Biochemist: The target is dihydrolipoamide acyltransferase from an unclassified Mycobacterium, possibly a single domain of it: MPFVYKIKIPKLGMAVEAATLSAWLVEDGQTIAAGEPLYVAATDKVDQEITSPVSGVVKLIGVVEENYPAGTLIAEITAQ

The starting antibody Fv, numbered sequentially along each chain, is: VH: QVQLQESGPGLVAPSQSLSITCTVSGFSLTSYRVNWVRQPPGKGLEWLGMITIRGKTKYNSALKSRLSISKDNSKSQVFLKMNSLHTDDTARYYCARVKLLSMDYWGQGTTLTVSS VL: DIVLTQSPASLSASVGETVTITCRASGNNRRNLAWYQQKQGKSPQLLVYYAKRLADGVPSRFSGSGSGTQYSLKINSLQPDDFGSYYCQHEKSGLWTFGGGTKLEIK

Folding the sequences together gives this model.
Amino acid sequence: MPFVYKIKIPKLGMAVEAATLSAWLVEDGQTIAAGEPLYVAATDKVDQEITSPVSGVVKLIGVVEENYPAGTLIAEITAQ
Amino acid sequence: QVQLQESGPGLVAPSQSLSITCTVSGFSLTSYRVNWVRQPPGKGLEWLGMITIRGKTKYNSALKSRLSISKDNSKSQVFLKMNSLHTDDTARYYCARVKLLSMDYWGQGTTLTVSS
Amino acid sequence: DIVLTQSPASLSASVGETVTITCRASGNNRRNLAWYQQKQGKSPQLLVYYAKRLADGVPSRFSGSGSGTQYSLKINSLQPDDFGSYYCQHEKSGLWTFGGGTKLEIK
Repeated sequence: MPFVYKIKIPKLGMAVEAATLSAWLVEDGQTIAAGEPLYVAATDKVDQEITSPVSGVVKLIGVVEENYPAGTLIAEITAQ
Repeated sequence: QVQLQESGPGLVAPSQSLSITCTVSGFSLTSYRVNWVRQPPGKGLEWLGMITIRGKTKYNSALKSRLSISKDNSKSQVFLKMNSLHTDDTARYYCARVKLLSMDYWGQGTTLTVSS
Repeated sequence: DIVLTQSPASLSASVGETVTITCRASGNNRRNLAWYQQKQGKSPQLLVYYAKRLADGVPSRFSGSGSGTQYSLKINSLQPDDFGSYYCQHEKSGLWTFGGGTKLEIK
């Protein structure tokens, strides 16, 4: 059975409650390998490349330029 | 099919204003940012400005006082206005879709000549 | 503000040769660098994004590399269709910058 990994916007610092989804580095429906760059998240102080924790097919949910609270679902990756 | 197409006046006198329209198809302006880029004859690419998904604008600092970018999401159009034209503004003007921290689709460009 | 310095400004090469074009950034751009090809009379086309990722449909004989302040575009086994101009590009915080370009001409 395929497992769907939930990709959530991270907490980029101890006092940082939200981050902006600055860019997707893959297209919707693309297959990504574990450890490959998936997106860029940003705060006023930090831009951070976020890698995929798993290999699989990506479904993009989050919208570029949106500021999301930490923990918000922004993508799913379906492992095979 | 993603497409962008620029439409402008072609020839304009100095001190006048330019209006160029970028009409897009195959994607929504509510999902992608758009850049304006120009290229003088025989020279390199120069970024002019960007309009974001939310309608905010960023401009090349050297040109900011003369530029205005806006859009109409329902008409799939992005507008570039430039005031106080100089002959140095003679160039091919492009709009381009922003994706992947780059510009993945470009219009064919429209030529503006600023001449007496 | 990051300034991009491309070199060489022009380059002559023969079909079948391998060439390398460089782009130096004035500050660390964290691999946020793209490469474009522009053939005479045509619009630019994206070749490489995020330093080394090929855009859709770009032949694998193109490759991007680099990090920090030094980036390169390598073209293996030049084809007649590869002659034209090449530009690097950086983006930070909604502000975009191009390199000065490299004209690749047939020898």

All structures and binding effects here are computational predictions, not experimental measurements.

What does the first trial, heavy-chain S31K, do?

Structural biologist: It is predicted to be tolerated, with no clear change, so the starting design stays as the reference, the best so far. The serine in CDR-H1 has no lasting contact with the target, and the lysine only grazes target V63.

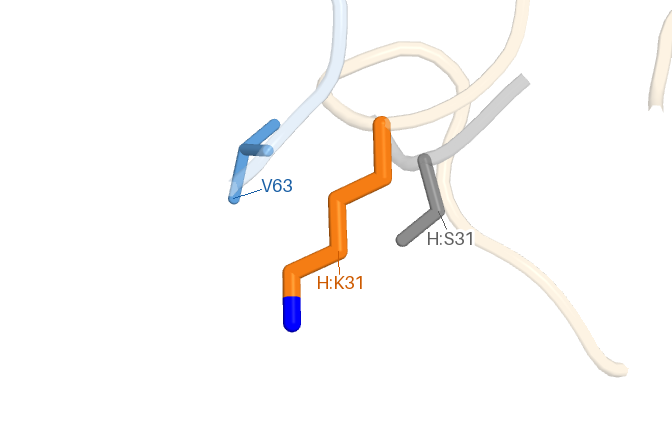
Heavy-chain S31K beside target V63, with the old side chain gray, the new one orange and target residues blue. Throughout, dashed lines are the polar contacts of just the one model drawn; only those that persist from model to model count as bonds in the text.

Biochemist: What about light-chain R53P?

Structural biologist: That is a large predicted loss. This CDR-L2 arginine hydrogen-bonds to the backbone of target L25 and P37, rests against P37 and forms a salt bridge with target E36. With proline, the model finds no reliable binding arrangement. Proline cannot donate those hydrogen bonds and also constrains the loop, so either effect could be responsible.

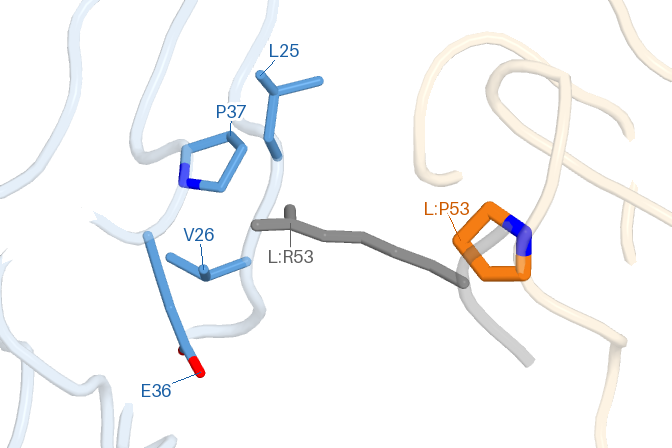
Light-chain R53P with target L25, V26, E36 and P37.

Biochemist: And heavy-chain L101W with light-chain D56Y?

Structural biologist: The pair is far less likely to bind, by the model. Heavy-chain L101 in CDR-H3 lies against target A23 and L25, while light-chain D56 sits near the like charge of target E27. Removing that repulsion sounds helpful, but the variant cannot be placed with confidence. Tryptophan may be too bulky, though the two swaps are not separated.

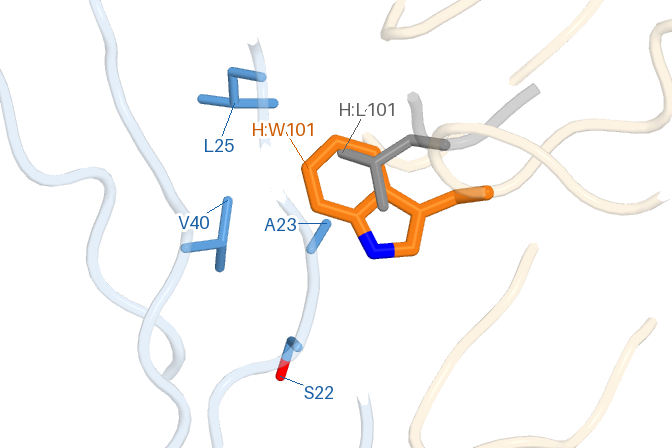
Heavy-chain L101W with target S22, A23, L25 and V40.

Biochemist: How do heavy-chain R33M and light-chain S93F fare?

Structural biologist: They are predicted to boost binding, and both enter the reference. The methionine gives up the arginine's packing and salt bridge with target E65, although heavy-chain T52 gains a hydrogen bond to that glutamate. In CDR-L3, where serine had no stable contact, phenylalanine lies along target K45, V46 and D47 and makes a backbone hydrogen bond to D47. That new patch plausibly outweighs the lost salt bridge.

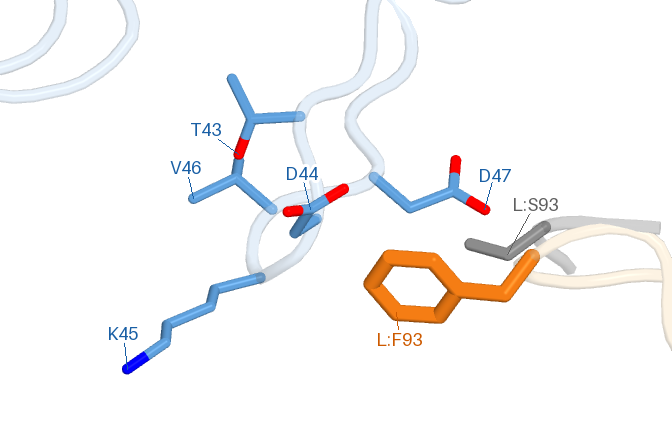
Light-chain S93F with target T43 through D47, the old binder overlaid on the new pose.

Biochemist: What happens with heavy-chain L101F and light-chain Y50L?

Structural biologist: This variant badly underperforms in silico and has no trustworthy pose. In the reference, heavy-chain L101 touches target A23 and L25, and light-chain Y50 covers target L25 and P37 while hydrogen-bonding to E49. A leucine side chain cannot make that bond, and phenylalanine may crowd its site. Either could matter.

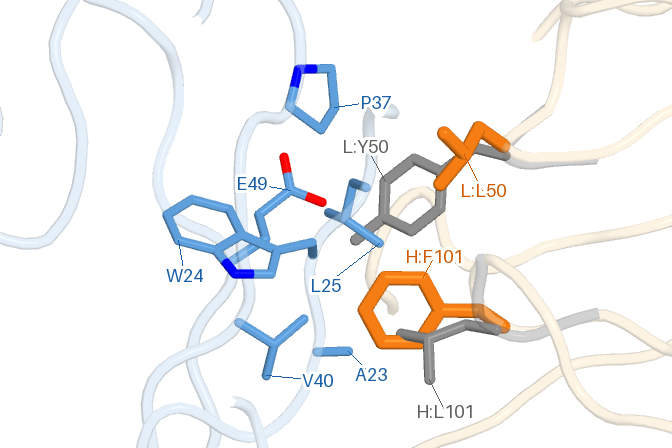
Heavy-chain L101F and light-chain Y50L, overlaid on the earlier pose, with target A23, L25, P37 and E49.

Biochemist: And heavy-chain R54K?

Structural biologist: It is a predicted gain and is carried forward. The CDR-H2 arginine has packing and a backbone hydrogen bond with target E65, plus a salt bridge with E66. Lysine instead lies against target V63 and E66. It keeps a positive charge near acidic residues, but the contacts alone do not explain the improvement.

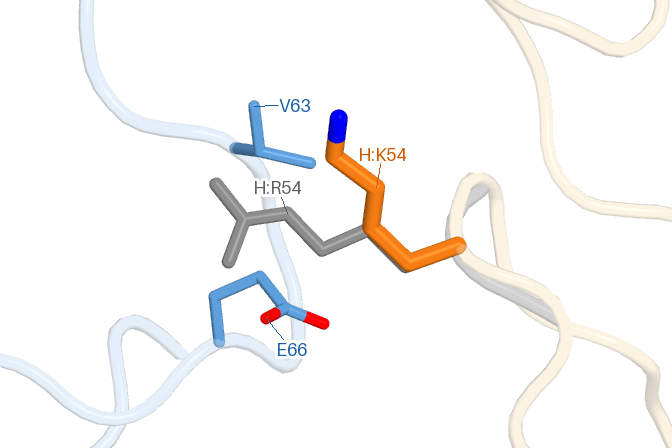
Heavy-chain R54K with target V63 and E66, the old binder overlaid on the new pose.

Biochemist: What does light-chain E91K do?

Structural biologist: The swap is predicted to be advantageous and joins the reference. The CDR-L3 glutamate sits close to target E65, another negative charge. Lysine forms a salt bridge with E65 and a hydrogen bond to the backbone of target S22, and heavy-chain M50 now meets E65 too. Turning repulsion into attraction is the likely reason.

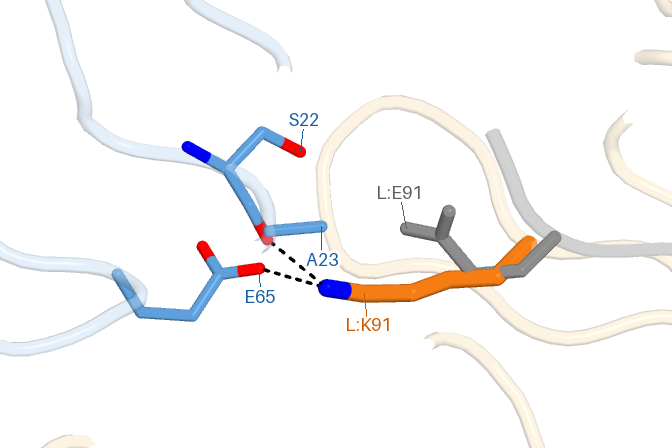
Light-chain E91K with target S22, A23 and E65.

Biochemist: How does heavy-chain S31K behave in this background?

Structural biologist: Predicted binding is about the same, so serine stays. Neither residue holds a contact with the target. Heavy-chain K56 picks up a hydrogen bond to the backbone of target E65, without evident benefit. Extra positive charge seems to offer little when it has no partner.

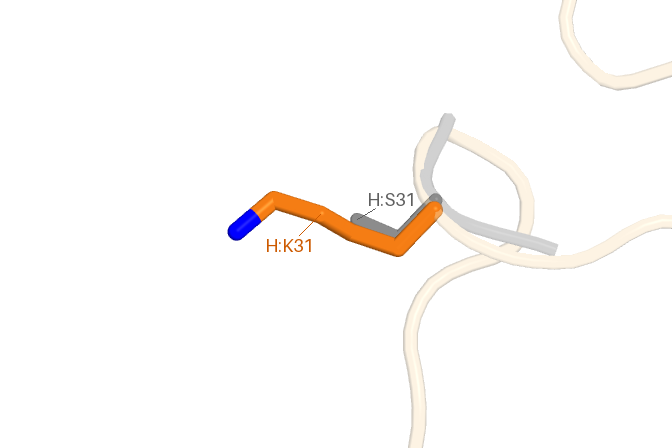
Heavy-chain S31K, with no target residue near enough to draw.

Biochemist: What about light-chain R31K and R53K together?

Structural biologist: They are predicted to diminish binding. Light-chain R31 forms a salt bridge with target E49, and light-chain R53 hydrogen-bonds to the backbone of target L25. Neither lysine keeps a steady contact, and light-chain Y50 loses touch with target P37. Since charge is unchanged, arginine's reach and forked hydrogen-bonding group probably matter at one or both sites.

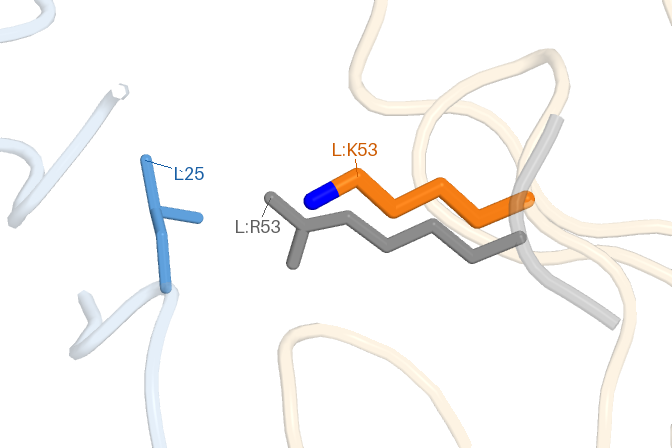
Light-chain R53K with target L25.

Biochemist: And heavy-chain K99Q with light-chain Y50H and F93Y?

Structural biologist: That is predicted to be severely damaging, and no convincing complex emerges. In the reference, heavy-chain K99 forms a salt bridge with target E27, light-chain Y50 engages target L25, P37 and E49, and light-chain F93 covers target A42, V46 and D47. Glutamine removes a charge, histidine shortens a side chain and tyrosine adds a hydroxyl, but their effects cannot be untangled.

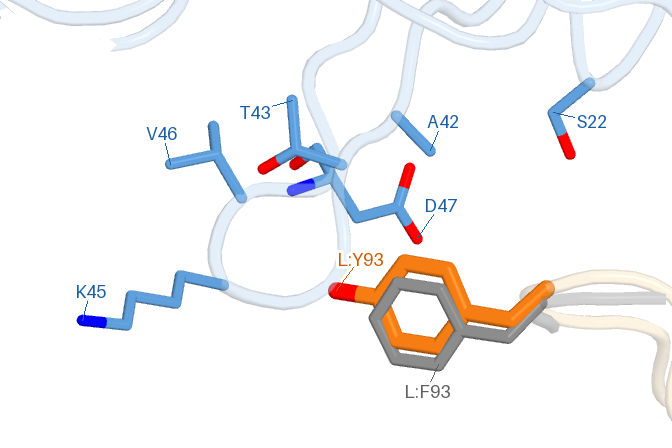
Light-chain F93Y with target A42, T43, K45, V46 and D47.

Biochemist: What comes of heavy-chain M33V and L100Y with light-chain G94F?

Structural biologist: This design outperforms the reference in silico and replaces it. At heavy-chain position 100, leucine touches target L25, V26 and E27, whereas tyrosine lies against W24 and L25 and hydrogen-bonds to E27. A ring with a polar tip suits that mixed surface. The valine only brushes target V64 and E65, against which the methionine had settled. Light-chain G94 grazes target E65, and its replacement has no persistent contact. Elsewhere, light-chain N32 gains a hydrogen bond to target D47 as light-chain R30 loses its salt bridge there. This trial alone cannot assign the credit.

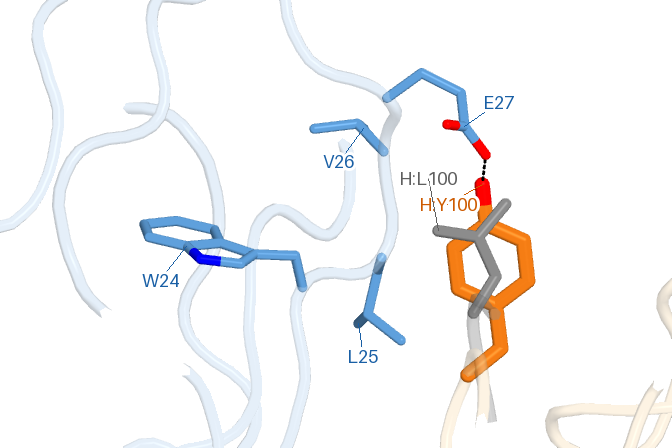
Heavy-chain L100Y with target W24, L25, V26 and E27.

Biochemist: How about heavy-chain I53V and L101Y?

Structural biologist: The result is a large predicted loss. Valine keeps the isoleucine's contact with target V63, and tyrosine keeps the leucine's contacts with target S22 and A23 while adding V40. However, heavy-chain K54 leaves target V63, and light-chain F93 loses its backbone hydrogen bond to target D47. The larger ring may disturb the fit elsewhere, though the contacts hardly explain so big a drop.

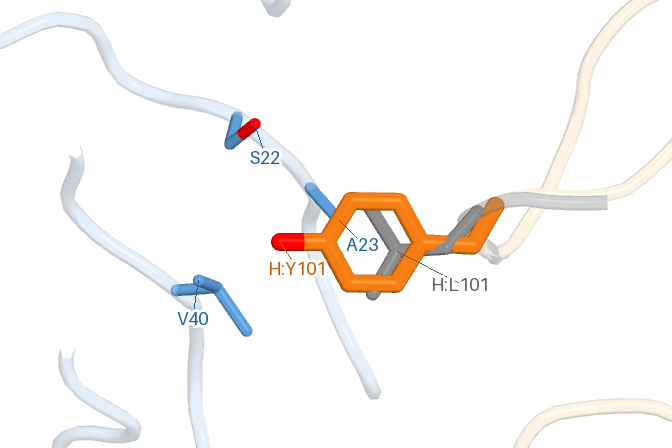
Heavy-chain L101Y with target S22, A23 and V40.

Biochemist: What do heavy-chain V33R and Y100L do with light-chain K91E?

Structural biologist: Restoring these starting residues makes the design less likely to bind, by the model. The pose shifts, and arginine gains what valine lacks: a salt bridge with target E65 and a hydrogen bond to the backbone of S22. But light-chain position 91 loses its own bridge to E65, and leucine touches target L25 and V26 without the tyrosine's hold on W24 and E27. The arginine apparently cannot compensate.

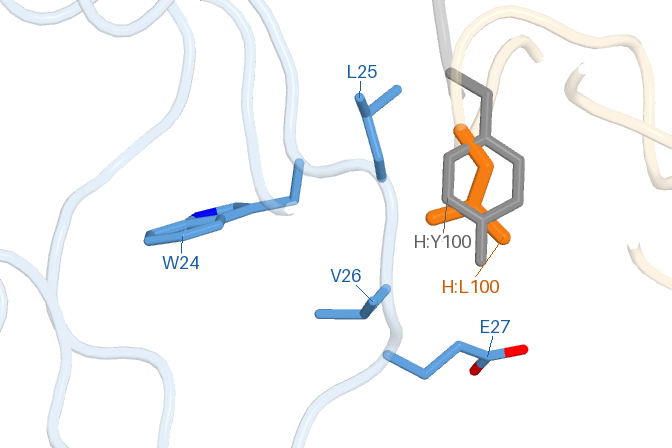
Heavy-chain Y100L, one of three swaps, with target W24 through E27.

Biochemist: And heavy-chain Y100L alone?

Structural biologist: It underperforms in silico. Leucine again settles on target L25 and V26, giving up the W24 contact and the E27 hydrogen bond. Light-chain N32 also loses its bond to target D47. Because this swap stands alone, it shows that the model prefers tyrosine here, probably for combining packing with hydrogen bonding.

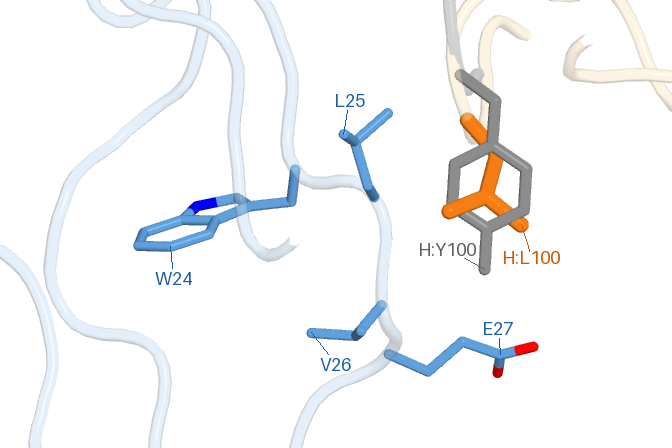
Heavy-chain Y100L with target W24, L25, V26 and E27.

Biochemist: What if heavy-chain Y100L comes with light-chain R30Y and F93D?

Structural biologist: The combination is predicted to diminish binding sharply. Leucine retains only target L25. At light-chain position 30, a hydrogen bond to the backbone of target D47 gives way to packing against V40 and D47. Light-chain F93 covers target A42, T43 and D44 and has a backbone hydrogen bond to D47, whereas aspartate just puts a negative charge near D47. That repulsion probably adds to the cost of losing heavy-chain Y100.

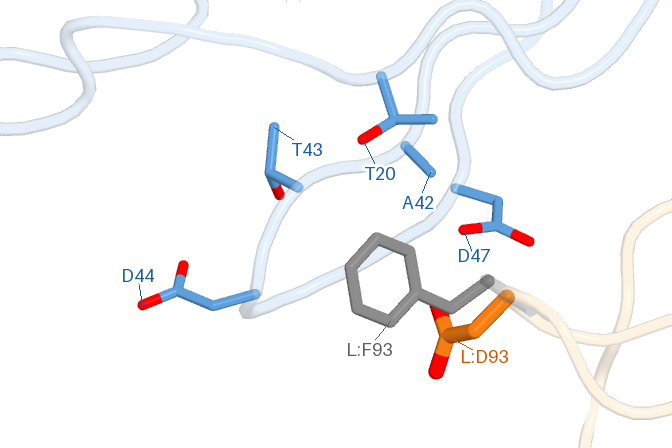
Light-chain F93D with target T20, A42, T43, D44 and D47.

Biochemist: How does heavy-chain M50N fare with light-chain Y50R and F93N?

Structural biologist: By the model, it is much less likely to bind. Heavy-chain N50 loses the methionine's contact with target E65. Light-chain R50 still meets target L25 and trades a hydrogen bond to E49 for a salt bridge, but light-chain R53 lets go of the L25 backbone. Light-chain N93 engages only target D44, through packing and a bond to its backbone. Reduced nonpolar contact is a plausible cause.

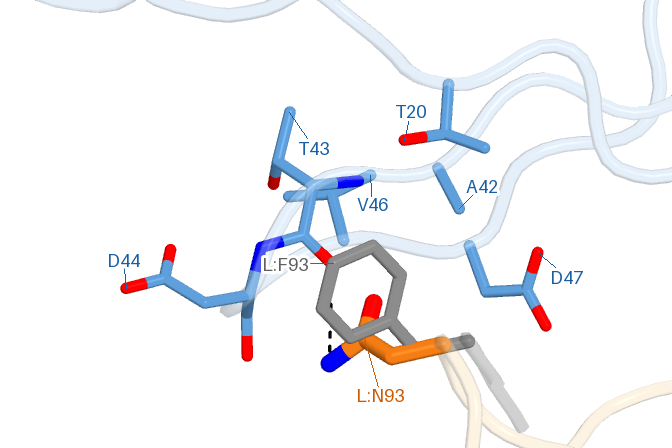
Light-chain F93N with target A42, T43, D44, V46 and D47.

Biochemist: What does heavy-chain K54D do?

Structural biologist: It is predicted to be very damaging. The lysine rests against target V63 and E66, and with aspartate the model cannot settle on a pose. A short, negative side chain probably loses that packing and is repelled by target E66, a problem neither lysine nor arginine has.

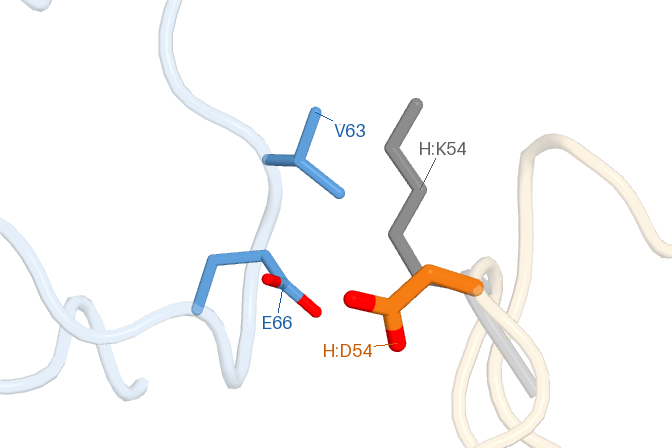
Heavy-chain K54D, overlaid on the earlier pose, with target V63 and E66.

Biochemist: And light-chain Y50R with light-chain F93M?

Structural biologist: That is a predicted loss. Arginine again touches target L25 and pairs with E49, and again light-chain R53 loses its hydrogen bond. Methionine preserves the packing against target A42, T43 and D44 and adds T20, but lacks the backbone bond to D47. The drop is smaller than in the trial with light-chain F93N, which fits a preference for nonpolar bulk here, although heavy-chain M50 is also retained.

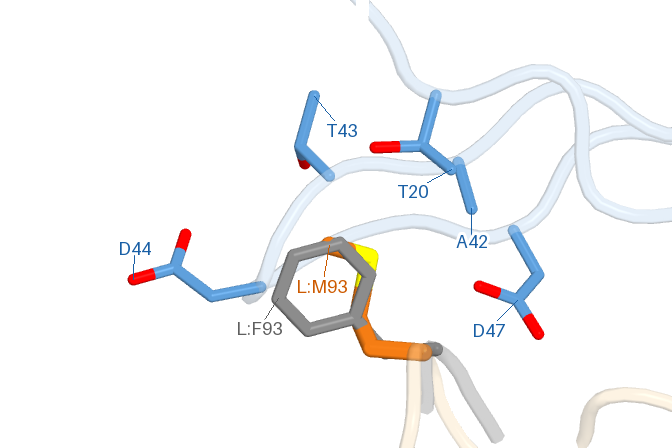
Light-chain F93M with target T20, A42, T43, D44 and D47.

Biochemist: Which design is best overall?

Structural biologist: The reference carrying heavy-chain R33V, R54K and L100Y with light-chain E91K, S93F and G94F. It far outperforms the start in silico, with a confidently predicted interface. Its sequence is: VH: QVQLQESGPGLVAPSQSLSITCTVSGFSLTSYVVNWVRQPPGKGLEWLGMITIKGKTKYNSALKSRLSISKDNSKSQVFLKMNSLHTDDTARYYCARVKYLSMDYWGQGTTLTVSS VL: DIVLTQSPASLSASVGETVTITCRASGNNRRNLAWYQQKQGKSPQLLVYYAKRLADGVPSRFSGSGSGTQYSLKINSLQPDDFGSYYCQHKKFFLWTFGGGTKLEIK

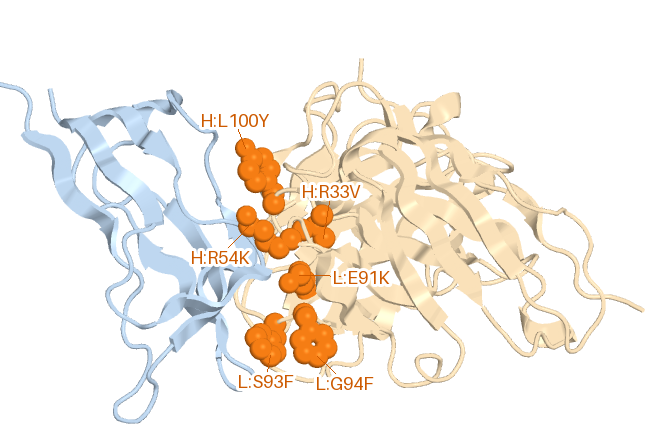
The whole final complex, with the target pale blue, the binder pale orange and side chains that differ from the start as orange spheres.

Biochemist: What does this target want from a binder?

Structural biologist: The predictions favor positive charges with acidic partners: light-chain K91 with target E65, heavy-chain K54 and K56 with target E66, heavy-chain K99 with target E27, and light-chain R31 with target E49. They also favor rings that pack and hydrogen-bond: heavy-chain Y100 and light-chain Y50 around target L25, and light-chain F93 on target A42 through D44, with a backbone bond to D47. Light-chain R53 holds the target L25 backbone. Heavy-chain position 101 seems best left as leucine, since every aromatic replacement comes with a large predicted loss, though always alongside another swap. The model argues against proline at light-chain 53, small polar residues at light-chain 93, and acidic side chains facing target D47, E65 or E66.